Student: The target is a DnaJ domain-containing protein from Myxococcaceae.

Target sequence: MDYFELLSLERTAAPGDIKKAFYRESRVYHPDRFFQLESKALKDQVNELYKRVTEAYYVLRDDTKRKKYLTDIAGPDRAQKLRFTDASESETKAAAKKEQEEQIGTHPKGRQFYAQAQKDLESGNPSAAERNLKMALTYEPSNARYKEALAEAQKQTADKSKGDSSFKIR

Starting minibinder sequence: SRLLREFKSLSKEFDVLSEKYLKKMMAEEDGDTEETDIFMDIYIALMNIVMATAMKLVEDPNDAEALNNGISALKNLIELVKSVQ

Co-folded model of the target and the binder:
């Protein structure tokens, strides 16, 4: 059974529905019912199932883990991916890091200069941002994100030198 | 035993205390908030204490160490919940 089946949920369930489903399922495993079971083997099975339901909750409540889990169980390796493991978590973190690096840049120095330029823009200093973005482009000359940011900083620098004296009706 | 009655009494106190918070979550259209995450973490922590203690008692119904550890952990967590009210 996958985590959605364990919680009696559709794969389209919202995060709030996941909490509600866990609470409903946890009432089934409540210790008062647990003590009424007649055998140790049944108690062991119920305890193991509770652990699986709790695992399902923690994986599915995390948006990143839930998205990876949905992909894993929809693919050809479903039977091997029914549980979210330390390997699944490592793959999730590596994929998220790779996507972040591809979006902002791949060179550490380029990313450092880009981050500083964003702070310069927030501080109202587009001239400093322009210098830092030119430095970022030294490390990654073809980075589209850096080029777009440089163009915006150059526009703000020009608007600041002209627009401070201009009246704008909008 | 007296320890078992105390453990069951604390488990019931936990159920009453947590039901107030979880009722709001069950009634809300969007129950996906940091506050409800925290309450679910507390609920799960207390359920884990109760289940772990119950499993030790399956192996030895007179396990006073297991009962004392379960009682101590429940008291600490219940007091934590009350202190943030």
């Amino acid at each position: 059974m996958d985590y959605f089946e364990l919680l009696s949920l559709e794969r389209t369930a919202a995060p709030g529905d996941i909490k509600k489903a866990f609470y409903r399922e946890s009432r089934v495993y409540h210790p008062d019912r647990f003590f009424q079971l007649e055998s140790k083997a049944l108690k062991d099975q119920v305890n193991e199932l509770y652990k699986r339901v709790t695992e399902a909750y923690y994986v599915l409540r995390d948006d990143t883990k839930r998205k990876k889990y949905l992909t894993d169980i929809a693919g050809p390796d479903r039977a091997q991916k029914l549980r979210f493991t330390d390997a699944s978590e490592s793959e999730t973190k590596a994929a998220a890091k790779k996507e972040q690096e591809e979006q902002i840049g791949t060179h550490p120095k380029g990313r450092q200069f880009y981050a500083q330029a964003q702070k310069d823009l927030e501080s109202g200093n587009p001239s400093a941002a322009e210098r830092n973005l030119k430095m970022a482009l030294t490390y990654e000359p073809s980075n589209a994100r850096y080029k777009e940011a440089l163009a915006e900083a150059q526009k703000q620098t020009a608007d600041k030198s002209k627009g401070d004296s201009s009246f704008k009706i909008r | 035993s007296r320890l078992l009655r105390e453990f069951k009494s604390l488990s019931k106190e936990f159920d009453v205390l947590s039901e107030k918070y979880l009722k709001k979550m069950m009634a809300e259209e969007d129950g996906d908030t940091e506050e409800t995450d925290i309450f679910m973490d507390i609920y799960i922590a207390l359920m884990n204490i109760v289940m772990a203690t119950a499993m030790k008692l399956v192996e030895d119904p007179n396990d006073a160490e297991a009962l004392n550890n379960g009682i101590s952990a429940l008291k600490n967590l219940i007091e934590l919940v009350k202190s943030v009210q």

Tutor: All the structures and binding effects we discuss are computed predictions, not experimental measurements.

Student: The first design changes glycine 31 to valine. In a binder loop, this glycine hydrogen-bonds through its backbone to the target's Lys19. What happens?

Tutor: Computed binding goes up sharply, and this design becomes the reference, the one we build on and compare against. Val31 keeps the backbone bond and also rests against the target's Gly16 and Lys20. It probably covers surface that glycine leaves bare, and it may stiffen the loop.

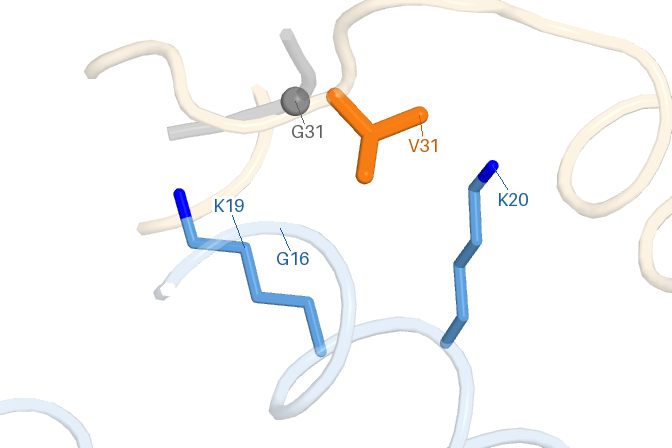
Glycine 31 to valine near Gly16, Lys19 and Lys20, with the old residue gray, the new one orange and the target's residues blue. These views use one predicted model apiece and draw its polar contacts as dashes; only those that persist from model to model count as bonds in the text.

Student: What about isoleucine 44 to arginine? Ile44, in helix 2, sits among the target's Phe22, Thr54, Tyr57 and Tyr58.

Tutor: That is computed to be highly unfavorable. No reliable bound arrangement emerges, so the new contacts are unknown, but a long, charged side chain probably suits this largely aromatic patch poorly.

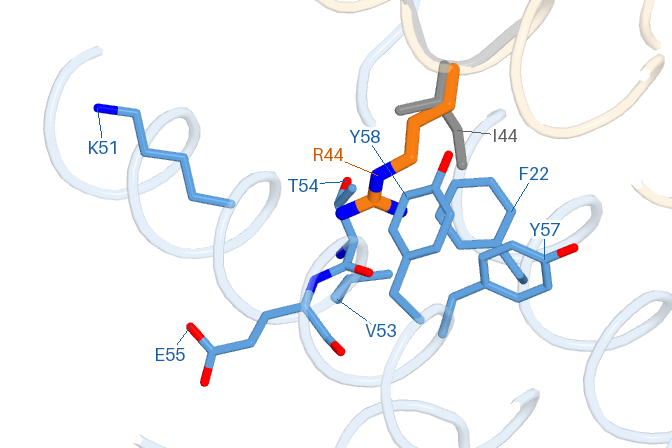
Isoleucine 44 to arginine, overlaid on the reference pose, with target residues including Phe22, Thr54, Tyr57 and Tyr58.

Student: Asp37 in helix 2 forms salt bridges with the target's Lys19 and Arg61. How does aspartate 37 to alanine fare?

Tutor: It is expected to hurt badly. Alanine only grazes those two residues, and the likely cost is the negative charge that paired with both.

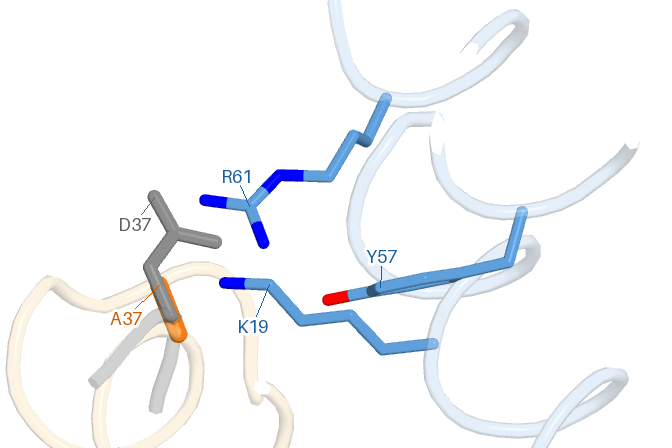
Aspartate 37 to alanine beside the target's Lys19, Tyr57 and Arg61.

Student: Suppose we combine leucine 22 to asparagine with isoleucine 44 to glutamine. Leu22, in helix 1, lies against the target's Tyr23, Arg24 and Arg27, while Ile44 occupies the aromatic patch.

Tutor: The pair is predicted to destabilize the complex severely, and the binder cannot be placed with confidence. Both mutations make a hydrophobic contact polar. The result fits a need for a nonpolar residue at 44, though the two effects cannot be separated.

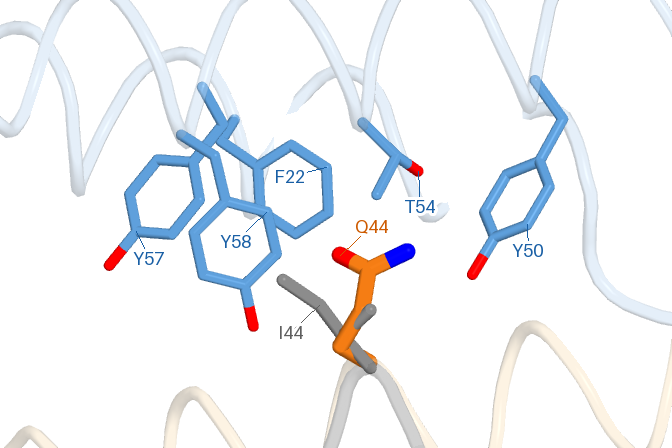
Isoleucine 44 to glutamine, overlaid on the reference pose, among the target's Phe22, Tyr50, Thr54, Tyr57 and Tyr58.

Student: And valine 31 to glutamine with methionine 40 to valine? Val31 meets the target's Gly16, Lys19 and Lys20; Met40, in helix 2, reaches its Lys19, Phe22, Tyr23 and Tyr57.

Tutor: Computed binding goes down steeply. Gln31 makes no lasting contact, and Val40 retains only Phe22 and Tyr57. The polar loop residue, the shorter reach at 40, or both could be responsible.

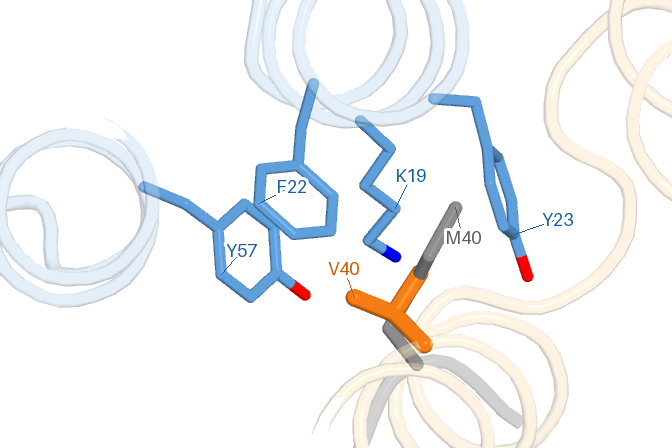
Methionine 40 to valine with the target's Lys19, Phe22, Tyr23 and Tyr57.

Student: Another design pairs leucine 22 to isoleucine with asparagine 48 to glycine. Leu22 touches the target's Tyr23, Arg24 and Arg27, and Asn48, in helix 2, hydrogen-bonds to its Tyr50.

Tutor: This is computed to be unfavorable. Ile22 keeps Tyr23 but loses both arginines, and Gly48 bonds to Tyr50 only through the backbone. Isoleucine's branching may fit less well, and glycine may loosen the helix, but neither is tested alone.

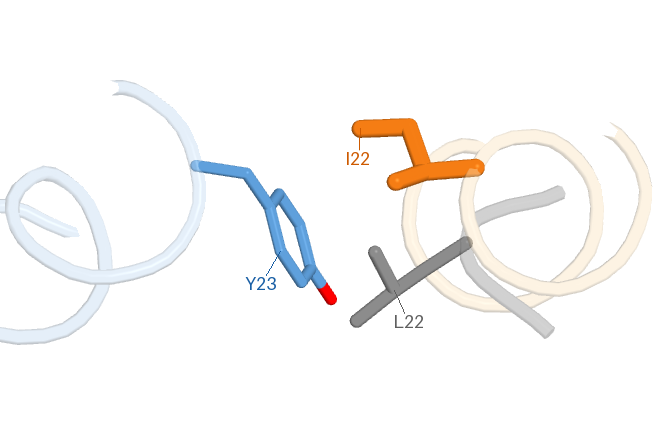
Leucine 22 to isoleucine beside the target's Tyr23, with the reference binder overlaid on the new pose.

Student: Ala54 in helix 2 touches the target's Phe34. What does alanine 54 to leucine do?

Tutor: It is predicted to stabilize the complex, so the reference now carries Val31 and Leu54. Leucine spans the target's Pro31, Phe34 and Phe35, apparently covering a hydrophobic patch too broad for alanine.

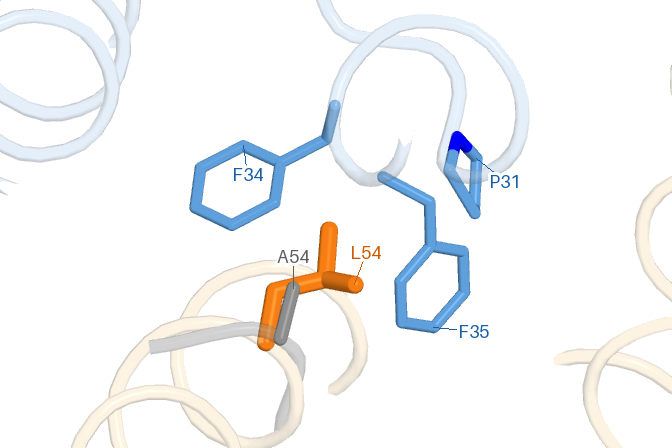
Alanine 54 to leucine with the target's Pro31, Phe34 and Phe35.

Student: Take aspartate 15 to tyrosine plus methionine 25 to aspartate, both in helix 1. Asp15 forms salt bridges with the target's Arg27 and Arg33 and touches its His30. Met25 lies against the target's Lys19, Lys20 and Tyr23.

Tutor: Together they are expected to hurt greatly. Tyr15 trades the salt bridges for contact with the target's His30 and Pro31 and a hydrogen bond to its Tyr29 backbone. Asp25 finds no stable partner despite the nearby lysines, suggesting that this site prefers nonpolar contact, though either mutation could contribute.

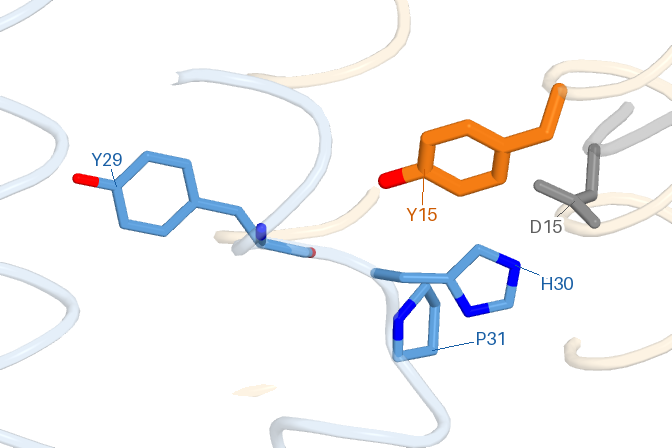
Aspartate 15 to tyrosine near the target's Tyr29, His30 and Pro31, with the reference binder overlaid on the new pose.

Student: How about valine 50 to isoleucine? Val50, in helix 2, rests on the target's Pro31.

Tutor: Computed binding goes down a long way. Ile50 still meets Pro31, while the binder's Phe7 and Phe14 lose the target's Pro31 and His30, respectively. The extra bulk might nudge helix 1, but the contacts do not really explain so large an effect.

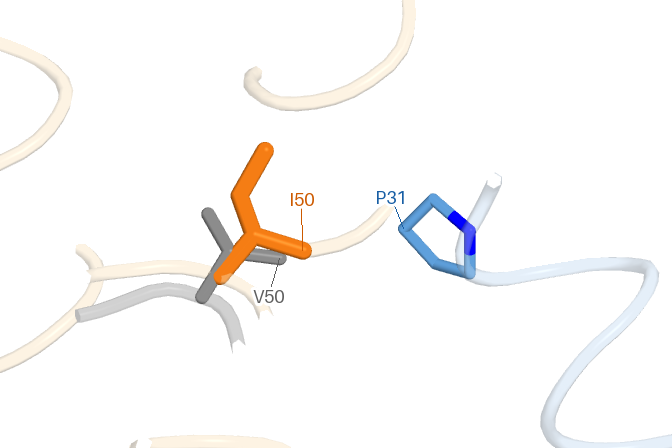
Valine 50 to isoleucine beside the target's Pro31.

Student: What follows from methionine 25 to leucine, where Met25 touches the target's Lys19, Lys20 and Tyr23?

Tutor: Predicted binding is essentially unchanged, and the reference keeps methionine. Leu25 holds Lys20 and Tyr23 but misses Lys19, so another hydrophobic side chain seems an adequate substitute.

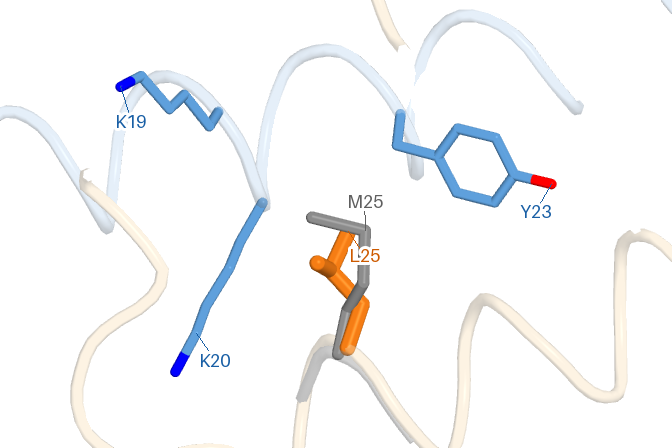
Methionine 25 to leucine with the target's Lys19, Lys20 and Tyr23.

Student: Consider asparagine 48 to tyrosine with methionine 51 to serine, both in helix 2. Asn48 hydrogen-bonds to the target's Tyr50, and Met51 nestles among its Phe34, Asn47 and Tyr50.

Tutor: The combination is computed to be very unfavorable, and the binder shifts position. Tyr48 has no persistent contact, while Ser51 touches Phe34 and hydrogen-bonds to Asn47. Both positions let go of Tyr50, a plausible cause that cannot be pinned on one mutation.

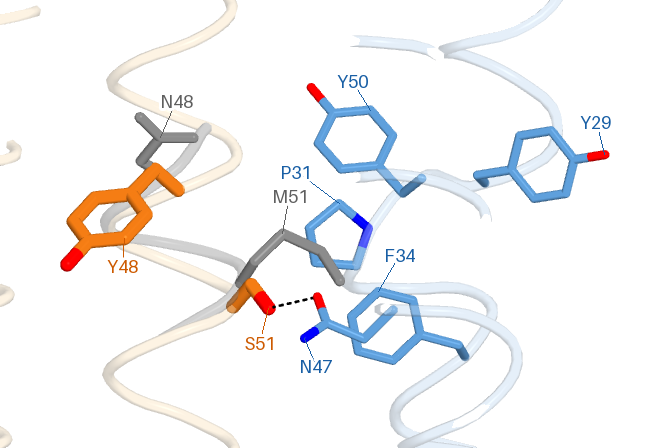
Asparagine 48 to tyrosine and methionine 51 to serine, with target residues including Phe34, Asn47 and Tyr50.

Student: Leu46 in helix 2 has no regular contact with the target. What about leucine 46 to asparagine?

Tutor: It is expected neither to help nor to hurt, and is not kept. Asn46 does not engage the target either, which probably explains the tolerance.

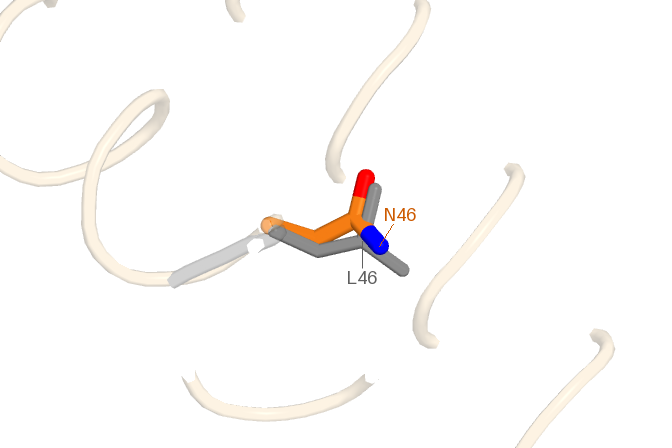
Leucine 46 to asparagine, with no target residue near enough to draw.

Student: And aspartate 32 to leucine with asparagine 48 to histidine? The binder's Asp32, in the loop, touches the target's Pro15 and forms a salt bridge with its Lys19. Asn48 bonds to the target's Tyr50.

Tutor: These are predicted to destabilize the complex strongly. Leu32 meets the target's Pro15 and Gly16 but cannot form the salt bridge, and His48 keeps only the backbone bond to Tyr50. Either lost polar interaction may matter.

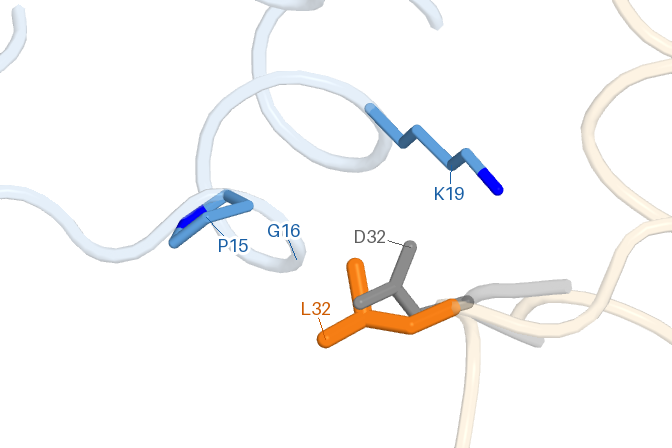
Aspartate 32 to leucine near the target's Pro15, Gly16 and Lys19, with the reference binder overlaid on the new pose.

Student: What does aspartate 15 to arginine do? Asp15 pairs with the target's Arg27 and Arg33, and lies close to the like charge of the target's Asp32.

Tutor: Computed binding stays about level, so the reference stands. Arg15 touches the target's His30 and forms a salt bridge with its Asp32, but now sits beside the positive Arg33. This patch of mixed charge seems to offer either sign both attraction and repulsion.

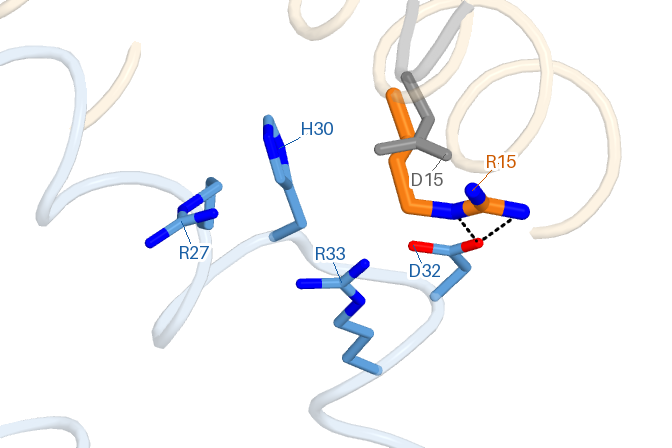
Aspartate 15 to arginine among the target's Arg27, His30, Asp32 and Arg33.

Student: Glu28, in the binder's loop, makes a backbone hydrogen bond with the target's Lys20. How does glutamate 28 to tryptophan fare?

Tutor: It is expected to hurt. The bond disappears, and the large ring finds no steady place on the target. Perhaps tryptophan alters the loop's shape, or the negative charge is missed near the lysines.

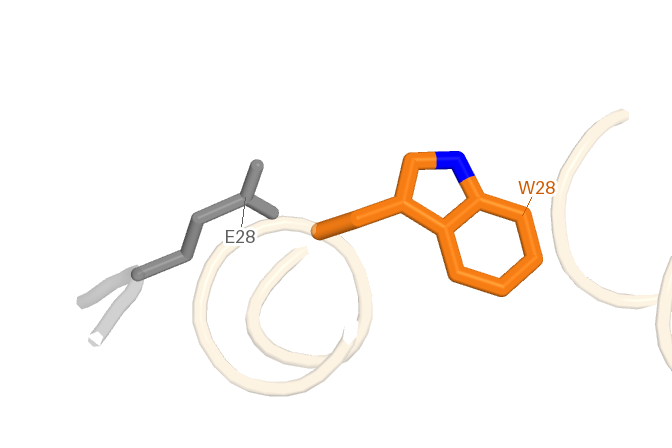
Glutamate 28 to tryptophan, with the reference binder overlaid on the new pose and no target residue near enough to draw.

Student: What about phenylalanine 39 to valine? Phe39, in helix 2, leans on the target's Tyr23.

Tutor: Computed binding goes down. Val39 scarcely reaches Tyr23, so it is probably too short to replace the contact between rings.

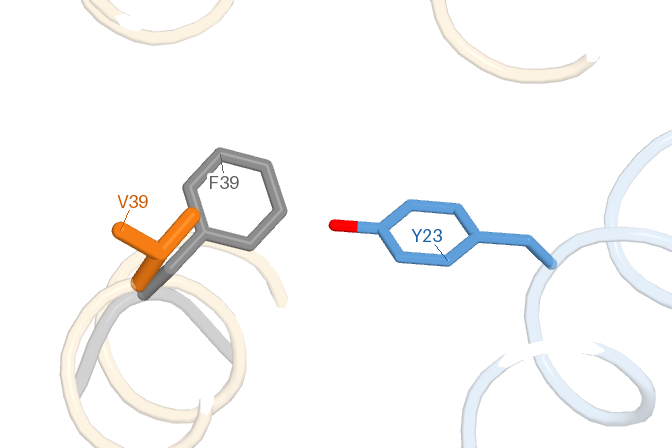
Phenylalanine 39 to valine beside the target's Tyr23.

Student: Ser11 in helix 1 touches the target's Pro31. Suppose we change serine 11 to tyrosine.

Tutor: That is computed to be roughly neutral and is not carried forward. Tyr11 keeps Pro31 and adds the target's His30, but the binder's Phe14 loses His30 and other helix 1 contacts slip. The gains and losses may cancel.

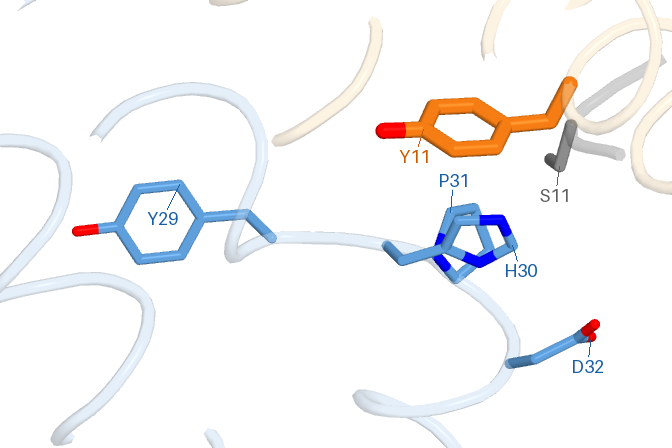
Serine 11 to tyrosine with the target's Tyr29, His30, Pro31 and Asp32.

Student: And methionine 25 to leucine together with valine 81 to histidine? Met25 contacts the target's Lys19, Lys20 and Tyr23, while Val81, in helix 3, only brushes that tyrosine.

Tutor: The pair is computed to be favorable and becomes the reference. Leu25 again meets Lys20 and Tyr23, and His81 hydrogen-bonds to Tyr23. Since Leu25 alone makes little difference, the gain likely comes from histidine and its new bond, possibly in cooperation with the leucine.

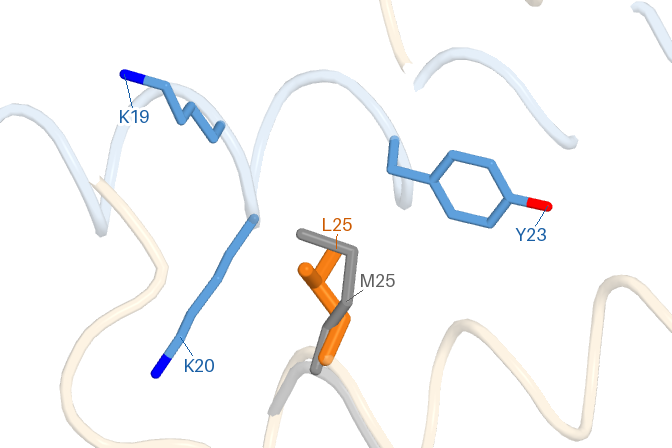
Methionine 25 to leucine in the double mutant, beside the target's Lys19, Lys20 and Tyr23.

Student: Which design comes out best overall?

Tutor: That one, with glycine 31 to valine, alanine 54 to leucine, methionine 25 to leucine and valine 81 to histidine. Its predicted binding is far better than the starting design's, and its interface is modelled with confidence.

Final sequence: SRLLREFKSLSKEFDVLSEKYLKKLMAEEDVDTEETDIFMDIYIALMNIVMATLMKLVEDPNDAEALNNGISALKNLIELHKSVQ

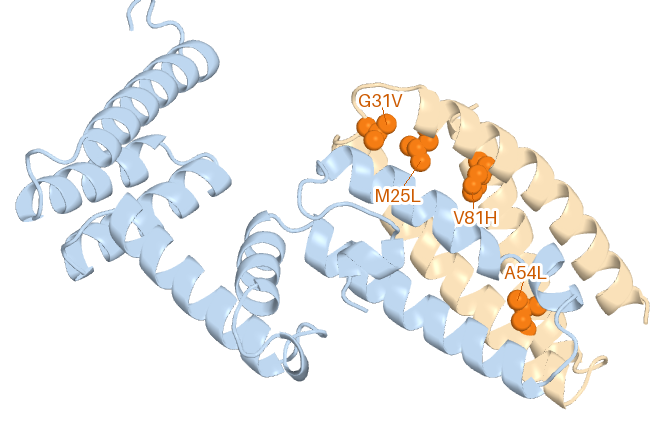
The whole final complex, with the target pale blue, the binder pale orange and the side chains that differ from the start as orange spheres.

Student: So what does this target want from a binder?

Tutor: The predictions favor a hydrophobic face on helix 2, with Ile44 in the target's patch of Phe22, Tyr57 and Tyr58, Phe39 on its Tyr23, and Leu54 across its Pro31, Phe34 and Phe35. They also favor valine at loop position 31, a negative charge at 37 between the target's Lys19 and Arg61, and probably a hydrogen-bonding histidine at 81.

Paired mutations suggest, less certainly, keeping the binder's Leu22, Met40 and Met51 for nonpolar contact, methionine or leucine at 25, and its Asp32 and Asn48 for polar bonds. Binder positions 11, 15 and 46 each tolerate a very different residue.

For predicted binding, avoid charge or polarity at 44, removing the charge at 37, shrinking 39, tryptophan at 28, and extra bulk at 50, where even isoleucine is computed to be very unfavorable.